# Substitutions at the interface of a nanobody and a bacterial thiamine diphosphokinase

A histidine on one strand of the target, a bacterial thiamine diphosphokinase, met two loops of the starting nanobody: CDR1 lay against it while CDR3 paired with its backbone.

Target sequence: MNRKRNLFDNPIIVIANGSFPSHPVPVNYLENHGTIICADGAADKLINYGKKPDVVIGDFDSTKIKNNTRIKNWIEAPNQNKTDLEKTFEWCINNNIIKIVLLGAGGRREDHMLGNLFILAKYHEKLNCEIITNHSKIICASGENHISTHSNQNVSIIATEPIESITLEGLQYDMKNEKIFPSPRAISNKAISNQFYLKSSGKVLVFLNHDK

Starting binder: EVQLVESGGGLVQAGDSLRLSCTASGRTLSNSDVAWFRQAPGKEREFVSVISLRIGRTDYADSVRGRFSISADSAKNTVYLQMNSLKPEDTAVYYCAVEIRIKVGGGFGPEDFDHWGQGTQVTVSS

The two are predicted to dock like this:
């Protein structure tokens, strides 16, 4: 018996405290959302944009955030051995959230962005997540996938560990049962239609660039 | 290419149960989200239930939560919808749909699913 109802309408948008959405693609999610969850300081940025978060997750060191009476739910997540993004993902999972779009996860310190990408891969089997930055959509993929694109879209596929076998079909540079290592070799590929096929023996990161 | 065939619909009375089946061919469903939608006459197609086979989790529309249950049998490449305590307002054509493509879209609307079955009629009389 499941007595816990899903109190959060889809689509579920999570905003991290990196560069705030400015490209039309991530901005469209700010304008067409069901639920917005903000990590810590992202709440201030969203309020300045003219929107109200449904949930704020953070340690609440910011007095400005606590003084804003427009925020319905404050979830205190004190520091421990997990990053703010990991805490947010865990909270989503614990609240029966299956699918999220993560905004604001890039565009600042490179080490934080890299860490966020590893967290995306870490949670691949627990949460359906797409990272959408001001530059690209980023997903983790493993096994057999068909990935939506548009013609001439730039696609980069990056292994974060050795991959024993990867197959790509429907890109400018296809691959068949190739072994790859973390390297720049699969960067700057290009879609030739509205989808491509990917089969990988392990986890890879897929970057789908926005137009312009 | 994947094809979906629904079965198990019919005419029943209020309070009865039915089990719908959706069998896929041409591809295994192991990395997919599989959903049931329904469409009553004169209404838009609406979400009923989803199972995400990659992460092993399910969700339901509020109107059916606690009465309907979605499950899968990987050996048969089949997804089931068990419908209990049926009401006249559950009368609709029920569609199975699968999201094979990874694409932008944070919900379970019809636009998020790229392959559909032909549908099976469920009629619940008072």
């Amino acid at each position: 018996m499941n007595r816990k109802r899903n109190l959060f309408d889809n689509p579920i948008i999570v905003i991290a405290n990196g560069s705030f959405p400015s490209h039309p693609v991530p901005v469209n999610y700010l304008e067409n959302h069901g639920t917005i969850i903000c990590a810590d300081g992202a709440a201030d940025k969203l309020i300045n944009y003219g929107k109200k978060p449904d949930v704020v997750i953070g340690d609440f060191d910011s007095t400005k955030i606590k003084n804003n009476t427009r925020i319905k739910n404050w979830i205190e997540a004190p520091n421990q051995n997990k990053t703010d993004l990991e805490k947010t993902f865990e909270w989503c999972i614990n609240n029966n959230i299956i699918k999220i779009v993560l905004l604001g996860a890039g565009g600042r310190r490179e080490d934080h962005m890299l860490g966020n990408l590893f967290i995306l891969a870490k949670y691949h089997e627990k949460l359906n997540c797409e990272i959408i930055t001001n530059h690209s959509k980023i997903i983790c993929a493993s096994g057999e996938n068909h990935i939506s694109t548009h013609s001439n879209q730039n696609v980069s596929i990056i292994a974060t560990e050795p991959i024993e076998s990867i197959t790509l079909e429907g890109l400018q540079y296809d691959m068949k049962n190739e072994k790859i290592f973390p390297s720049p070799r699969a960067i700057s590929n290009k879609a030739i239609s509205n989808q491509f096929y990917l089969k990988s023996s392990g986890k890879v990161l897929v970057f789908l660039n926005h137009d312009k | 290419e994947v094809q979906l065939v629904e079965s198990g619909g019919g005419l029943v009375q209020a309070g009865d149960s039915l089990r719908l089946s959706c069998t896929a061919s041409g591809r295994t469903l192991s990395n997919s989200d599989v959903a049931w939608f329904r469409q009553a006459p004169g209404k838009e197609r609406e979400f009923v239930s989803v199972i995400s086979l990659r992460i092993g989790r399910t969700d339901y529309a509020d109107s059916v939560r606690g009465r309907f249950s979605i499950s899968a049998d990987s050996a048969k490449n089949t997804v089931y919808l068990q419908m209990n305590s049926l009401k006249p307002e559950d009368t609709a054509v029920y569609y199975c749909a699968v999201e094979i493509r990874i694409k932008v879209g944070g919900g379970f609307g019809p636009e998020d699913f790229d392959h559909w079955g032909q549908g099976t009629q469920v009629t619940v009389s008072s």

All structures and outcomes here were predicted by a model, and none was measured experimentally. Numbering is sequential along each chain, not by an antibody scheme. Each substitution was made in the best binder so far, called the template.

1. Arg57→Ser in CDR2 left the predicted hold on the target looser than the template's. Arginine had rested against target Asn96 and Ile98 and hydrogen-bonded to the backbone of Ile97 and Lys126. Serine kept only the Ile98 contact, presumably being too short to reach those backbone groups.

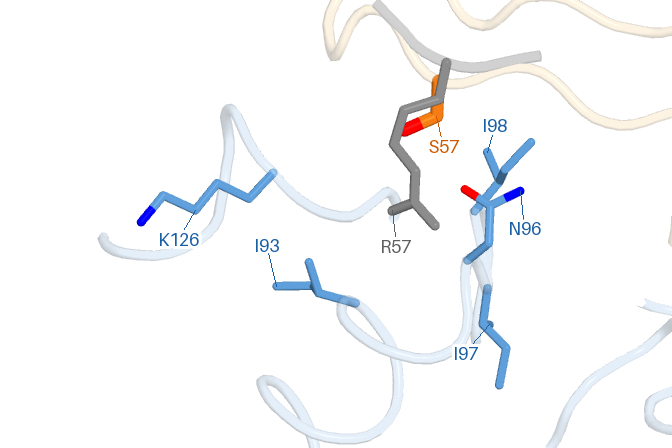
Arg57→Ser near target Asn96, Ile97, Ile98 and Lys126, with the old side chain gray, the new one orange and target residues blue. The close-ups each come from a single predicted structure, whose polar contacts are dashed; some don't hold up in repeat predictions, and the text doesn't count them.

2. Arg54→Gly in CDR2 with Gly106→Ser in CDR3 was predicted to weaken binding greatly. Arg54 had packed against and hydrogen-bonded to target His124, while Gly106 had grazed target Pro11, Lys99 and their neighbors. The variant could not be placed reliably, so either the missing arginine or crowding by serine might have been responsible.

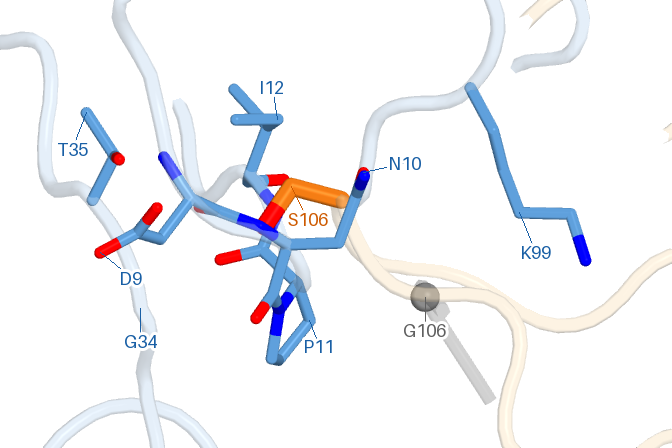
Gly106→Ser, overlaid on the template's pose, near target Asn10, Pro11, Ile12 and Lys99.

3. With Ser52→Lys in CDR2 and Gly105→Asn in CDR3, modelled association was strongly disfavored relative to the template. Ser52 had lightly touched target Ile98, and the Gly105 backbone had hydrogen-bonded to target Tyr29. No dependable binding geometry emerged, leaving the cause unresolved.

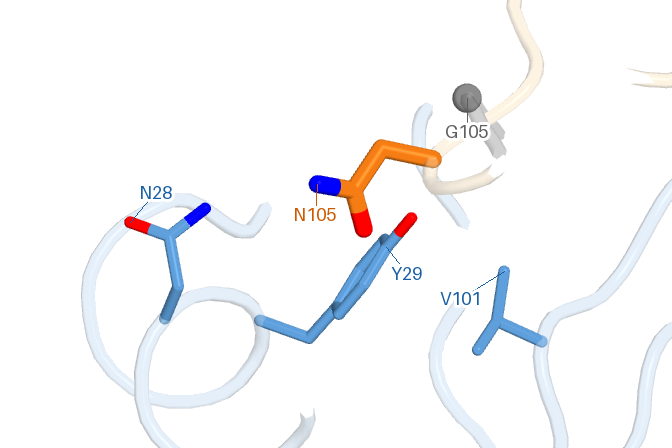
Gly105→Asn, overlaid on the template's pose, beside target Asn28, Tyr29 and Val101.

4. Ile100→Ser in CDR3 tightened the predicted hold, and this variant became the template. Packing against target His146 dwindled to a glancing contact, but CDR2 gained interactions: binder Ile55 met target Ile98, Arg57 met target Ile93, and the Thr58 backbone bonded to target Asn96. A smaller residue may have let the binder settle differently.

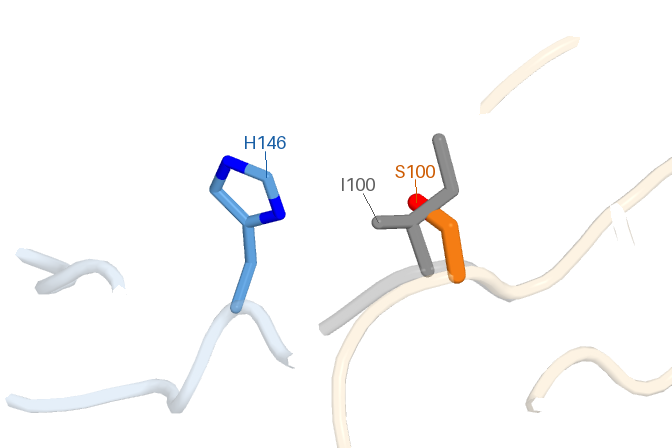
Ile100→Ser beside target His146.

5. Thr58→Ala in CDR2 with Arg101→Val in CDR3 was predicted to strengthen binding, and both were carried forward. Arginine had only skimmed target His146, Ser148 and Gln195 in the template; valine packed against all three and Ile147. The backbones of binder Val104 and Gly106 gained bonds to target Lys137 and Lys99, respectively, although bonds to target Ile93 and Asn96 and a salt bridge to target Arg5 disappeared. A β-branched valine plausibly suited this strand-like segment, but neither substitution was tested alone.

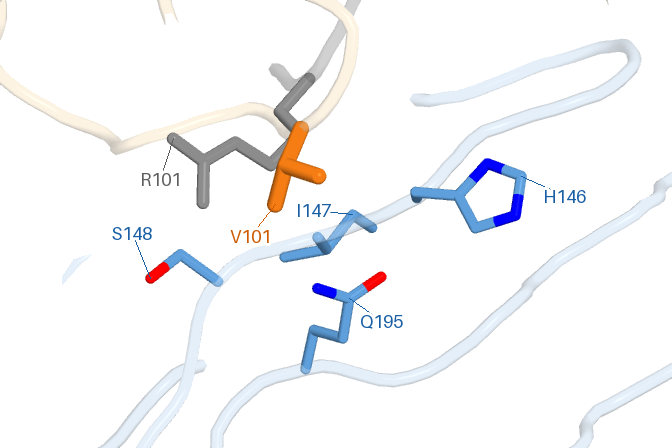
Arg101→Val beside target His146, Ile147, Ser148 and Gln195.

6. For the binder carrying Gly105→Ile, computed association was disfavored relative to the template. Glycine's backbone hydrogen bonds to target Tyr29 and Glu130 gave way to marginal contacts, and binder Gly106 lost its bond to target Lys99. The branched side chain probably disturbed the loop's shape.

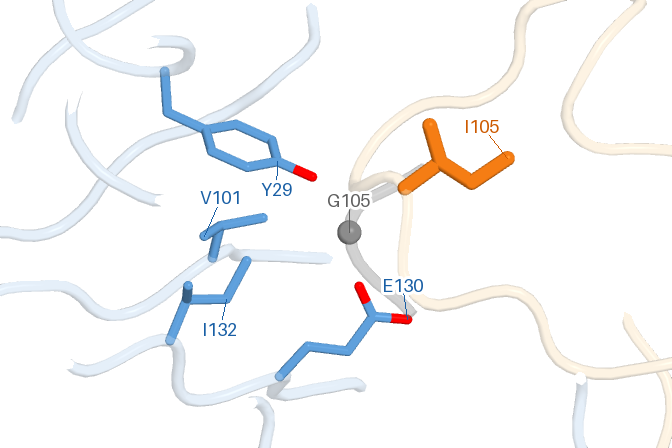
Gly105→Ile among target Tyr29, Val101, Glu130 and Ile132.

7. Asn31→Leu in CDR1 with Phe108→Trp in CDR3 left the predicted hold much looser. Leucine, lacking a polar side chain, could not reproduce asparagine's hydrogen bonds to the backbone of target Ser142 and Glu144, and binder Arg27 stopped packing against target His146. Tryptophan retained phenylalanine's contacts with target Asn10, Ile98 and Lys99. This pointed toward position 31, without excluding a cost from the larger ring.

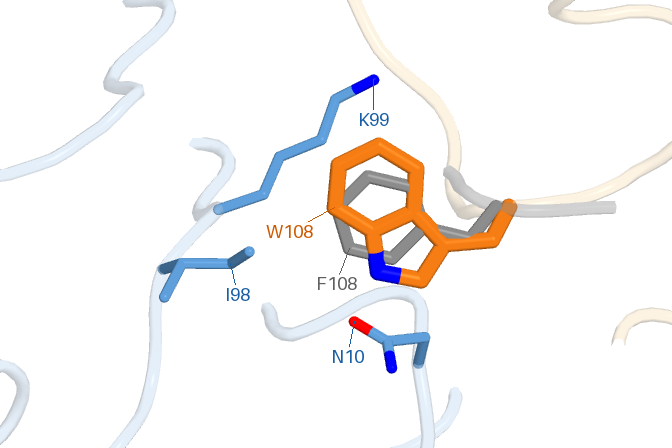
Phe108→Trp beside target Asn10, Ile98 and Lys99.

8. Ser100→Asp with Val104→Leu, both in CDR3, was predicted to leave binding about unchanged, so the template was retained. Aspartate, like serine, scarcely met target His146. Leucine preserved valine's contacts with target Glu130, Lys137 and Ile139, adding Leu208 and a backbone bond to Tyr29. Backbone bonds lost at binder Gly105 and Gly106 may have offset these gains.

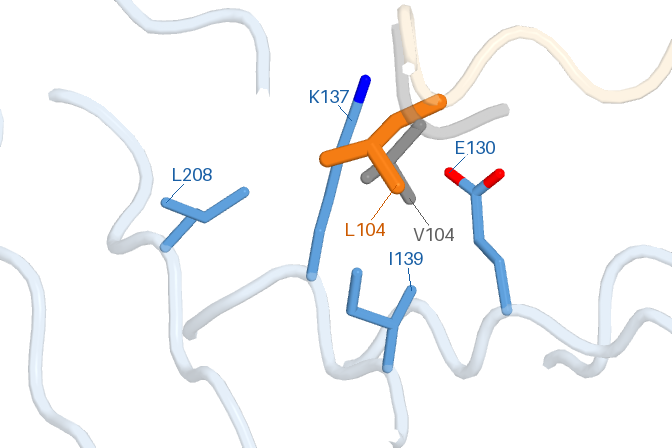
Val104→Leu among target Glu130, Lys137, Ile139 and Leu208.

9. With Ala58→Leu in CDR2, modelled association was less favorable than the template's. Alanine had brushed target Ile98; leucine instead made a backbone hydrogen bond to target Asn96, while binder Ile55 lost its packing against Ile98. These small changes did not clearly explain the result.

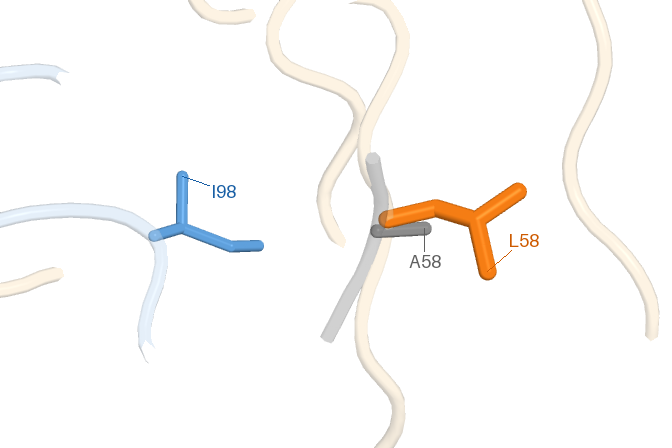
Ala58→Leu beside target Ile98.

10. Ile102→Met with Gly105→Tyr in CDR3 left the predicted hold much as it was, and neither was kept. Methionine retained contact with target Ile139 and backbone pairing with His146, but lost Asn145, Ile147 and Ser148. Tyrosine exchanged glycine's backbone bonds for packing against target Pro11, Tyr29 and Val101 and a bond to the Asn32 backbone. The ring's new contacts may have compensated for the losses.

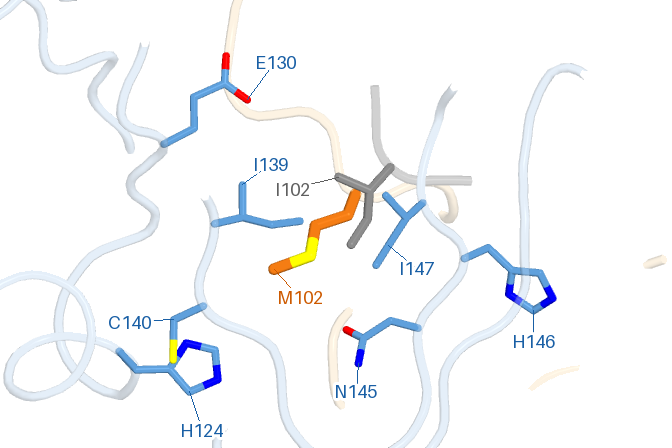
Ile102→Met near target Ile139, Asn145, His146 and Ile147.

11. Lys103→Thr with Gly107→Gln in CDR3 was predicted to weaken binding sharply. Both original residues had made only slight target contact, as did threonine. Glutamine reached target Pro11, but binder Val104 lost its backbone bond to target Lys137, and binder Ile55 traded target Ile98 and Glu125 for Asn128. One or both original residues may have supported the loop's conformation.

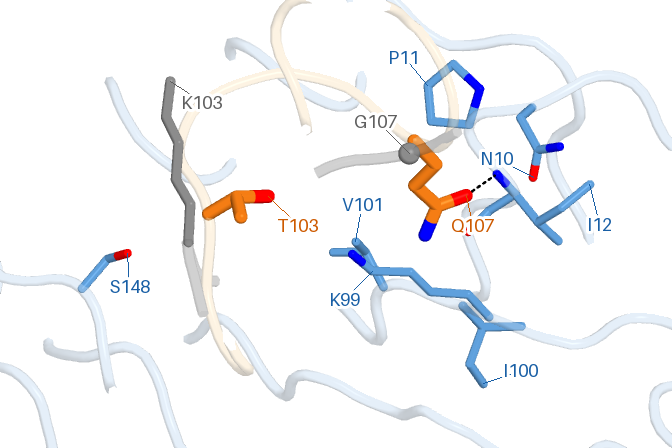
Gly107→Gln and Lys103→Thr with target Asn10, Pro11, Lys99 and Ser148.

12. For the binder carrying Arg27→Asn in CDR1, computed association was on par with the template, which stayed in place. Arginine's hydrogen bond and packing with target His146 vanished, and asparagine found no lasting partner, while binder Val104 gained target Leu208. The arginine's contact therefore appeared dispensable.

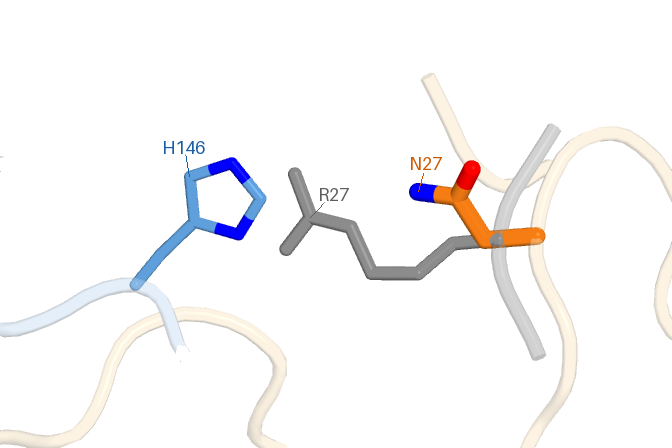
Arg27→Asn near target His146.

13. Ser52→Ile in CDR2 with Ile102→Arg in CDR3 made the predicted hold tighter, giving a new template. Where serine had grazed target Ile98, isoleucine packed against it and Asn128. Arginine gave up target Asn145 and Ile147 but kept the Ile139 packing and backbone pairing with His146 and Ser148, adding a hydrogen bond to Asn128 and a salt bridge to Glu130. Its hydrocarbon stem and charged tip apparently suited this mixed surface, although either substitution could have supplied the gain.

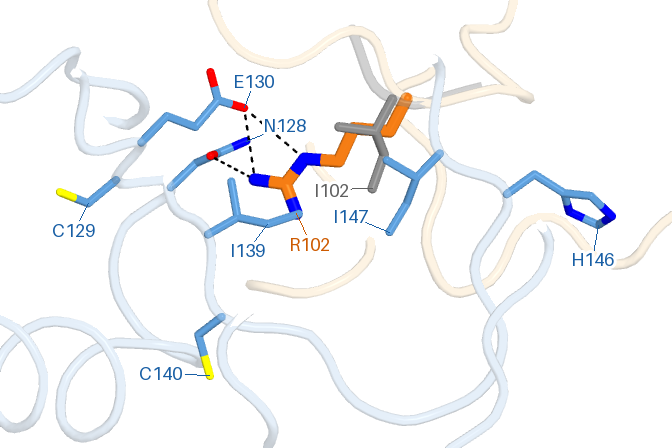
Ile102→Arg among target Asn128, Glu130, Ile139 and His146.

14. Val101→His in CDR3 was predicted to weaken binding. Histidine still lay against target His146 and Gln195 and added a hydrogen bond to the latter, but lost valine's contacts with Ile147 and Ser148. Close fit along the strand seemed to matter more than an extra polar bond.

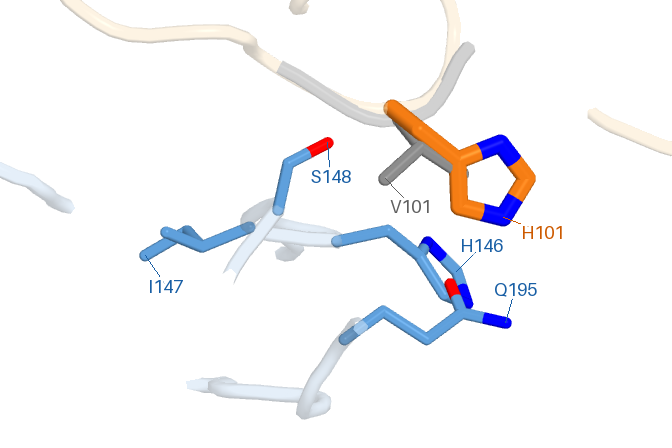
Val101→His beside target His146, Ile147, Ser148 and Gln195.

15. With Val104→Ala and Gly106→Glu in CDR3, modelled association was disfavored relative to the template. Alanine lost valine's packing against target Glu130, Lys137, Ile139 and Leu208, while glutamate replaced glycine's bond to target Lys99 with a Pro11 contact. Binder Arg102 also exchanged target Asn128 and Glu130 for Cys140 and Asn145, suggesting that the disturbance spread along the loop.

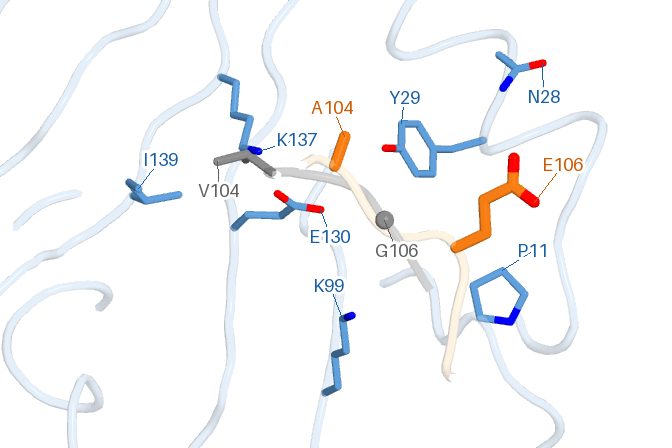
Val104→Ala and Gly106→Glu with target Pro11, Lys99, Glu130, Lys137 and Ile139.

16. Arg102→Glu with Gly106→Phe left the predicted hold far looser. Glutamate formed a salt bridge with target Lys137, but brought negative charge close to Glu130 and lost the backbone pairing with His146 and Ser148. Phenylalanine lay against target Asn28, Tyr29 and Asn32 without glycine's bond to Lys99, and binder Val104 lost much of its contact. Charge repulsion and loop displacement could both have contributed.

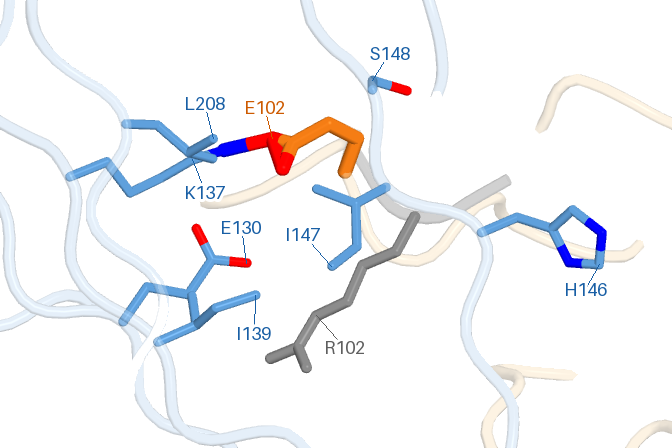
Arg102→Glu near target Glu130, Lys137, Ile147 and Ser148.

Variant 13 was the best overall, with predicted binding far better than that of the starting design. It carried Ser52→Ile, Thr58→Ala, Ile100→Ser, Arg101→Val and Ile102→Arg.

Final binder: EVQLVESGGGLVQAGDSLRLSCTASGRTLSNSDVAWFRQAPGKEREFVSVIILRIGRADYADSVRGRFSISADSAKNTVYLQMNSLKPEDTAVYYCAVESVRKVGGGFGPEDFDHWGQGTQVTVSS

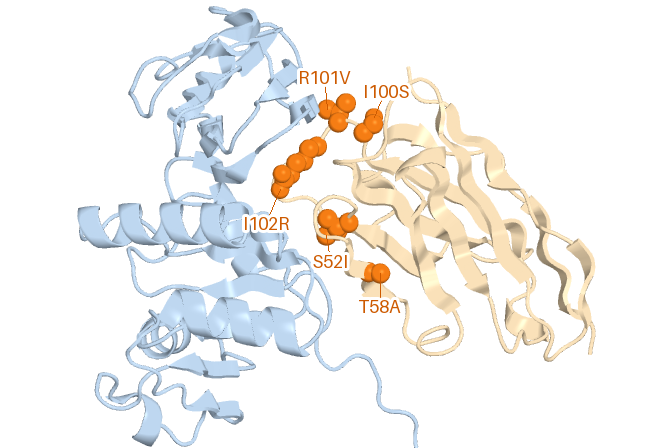
The final complex, with the target pale blue, the binder pale orange and side chains differing from the start shown as orange spheres.

Against this target, the predictions favored a binder whose CDR3 paired with the target strand from His146 to Ser148. The preferred loop had a small polar residue at 100, a compact valine at 101, an arginine at 102 reaching target Glu130, and valine or leucine at 104 covering target Ile139. In CDR2, they favored a long hydrogen-bond donor at 57, with isoleucine at 52 against target Ile98 and alanine at 58. Binder Asn31, Arg54 and Phe108 also appeared worth preserving, though, like positions 52, 102 and 104, they were changed only in double substitutions.

The predictions disfavored shortening binder Arg57, or placing leucine at 58, histidine at 101 or isoleucine at 105, although tyrosine at 105 was tolerated in one pair. Double substitutions further cautioned against lysine at 52, an acidic residue facing target Glu130, and replacement of binder Gly106 or Gly107.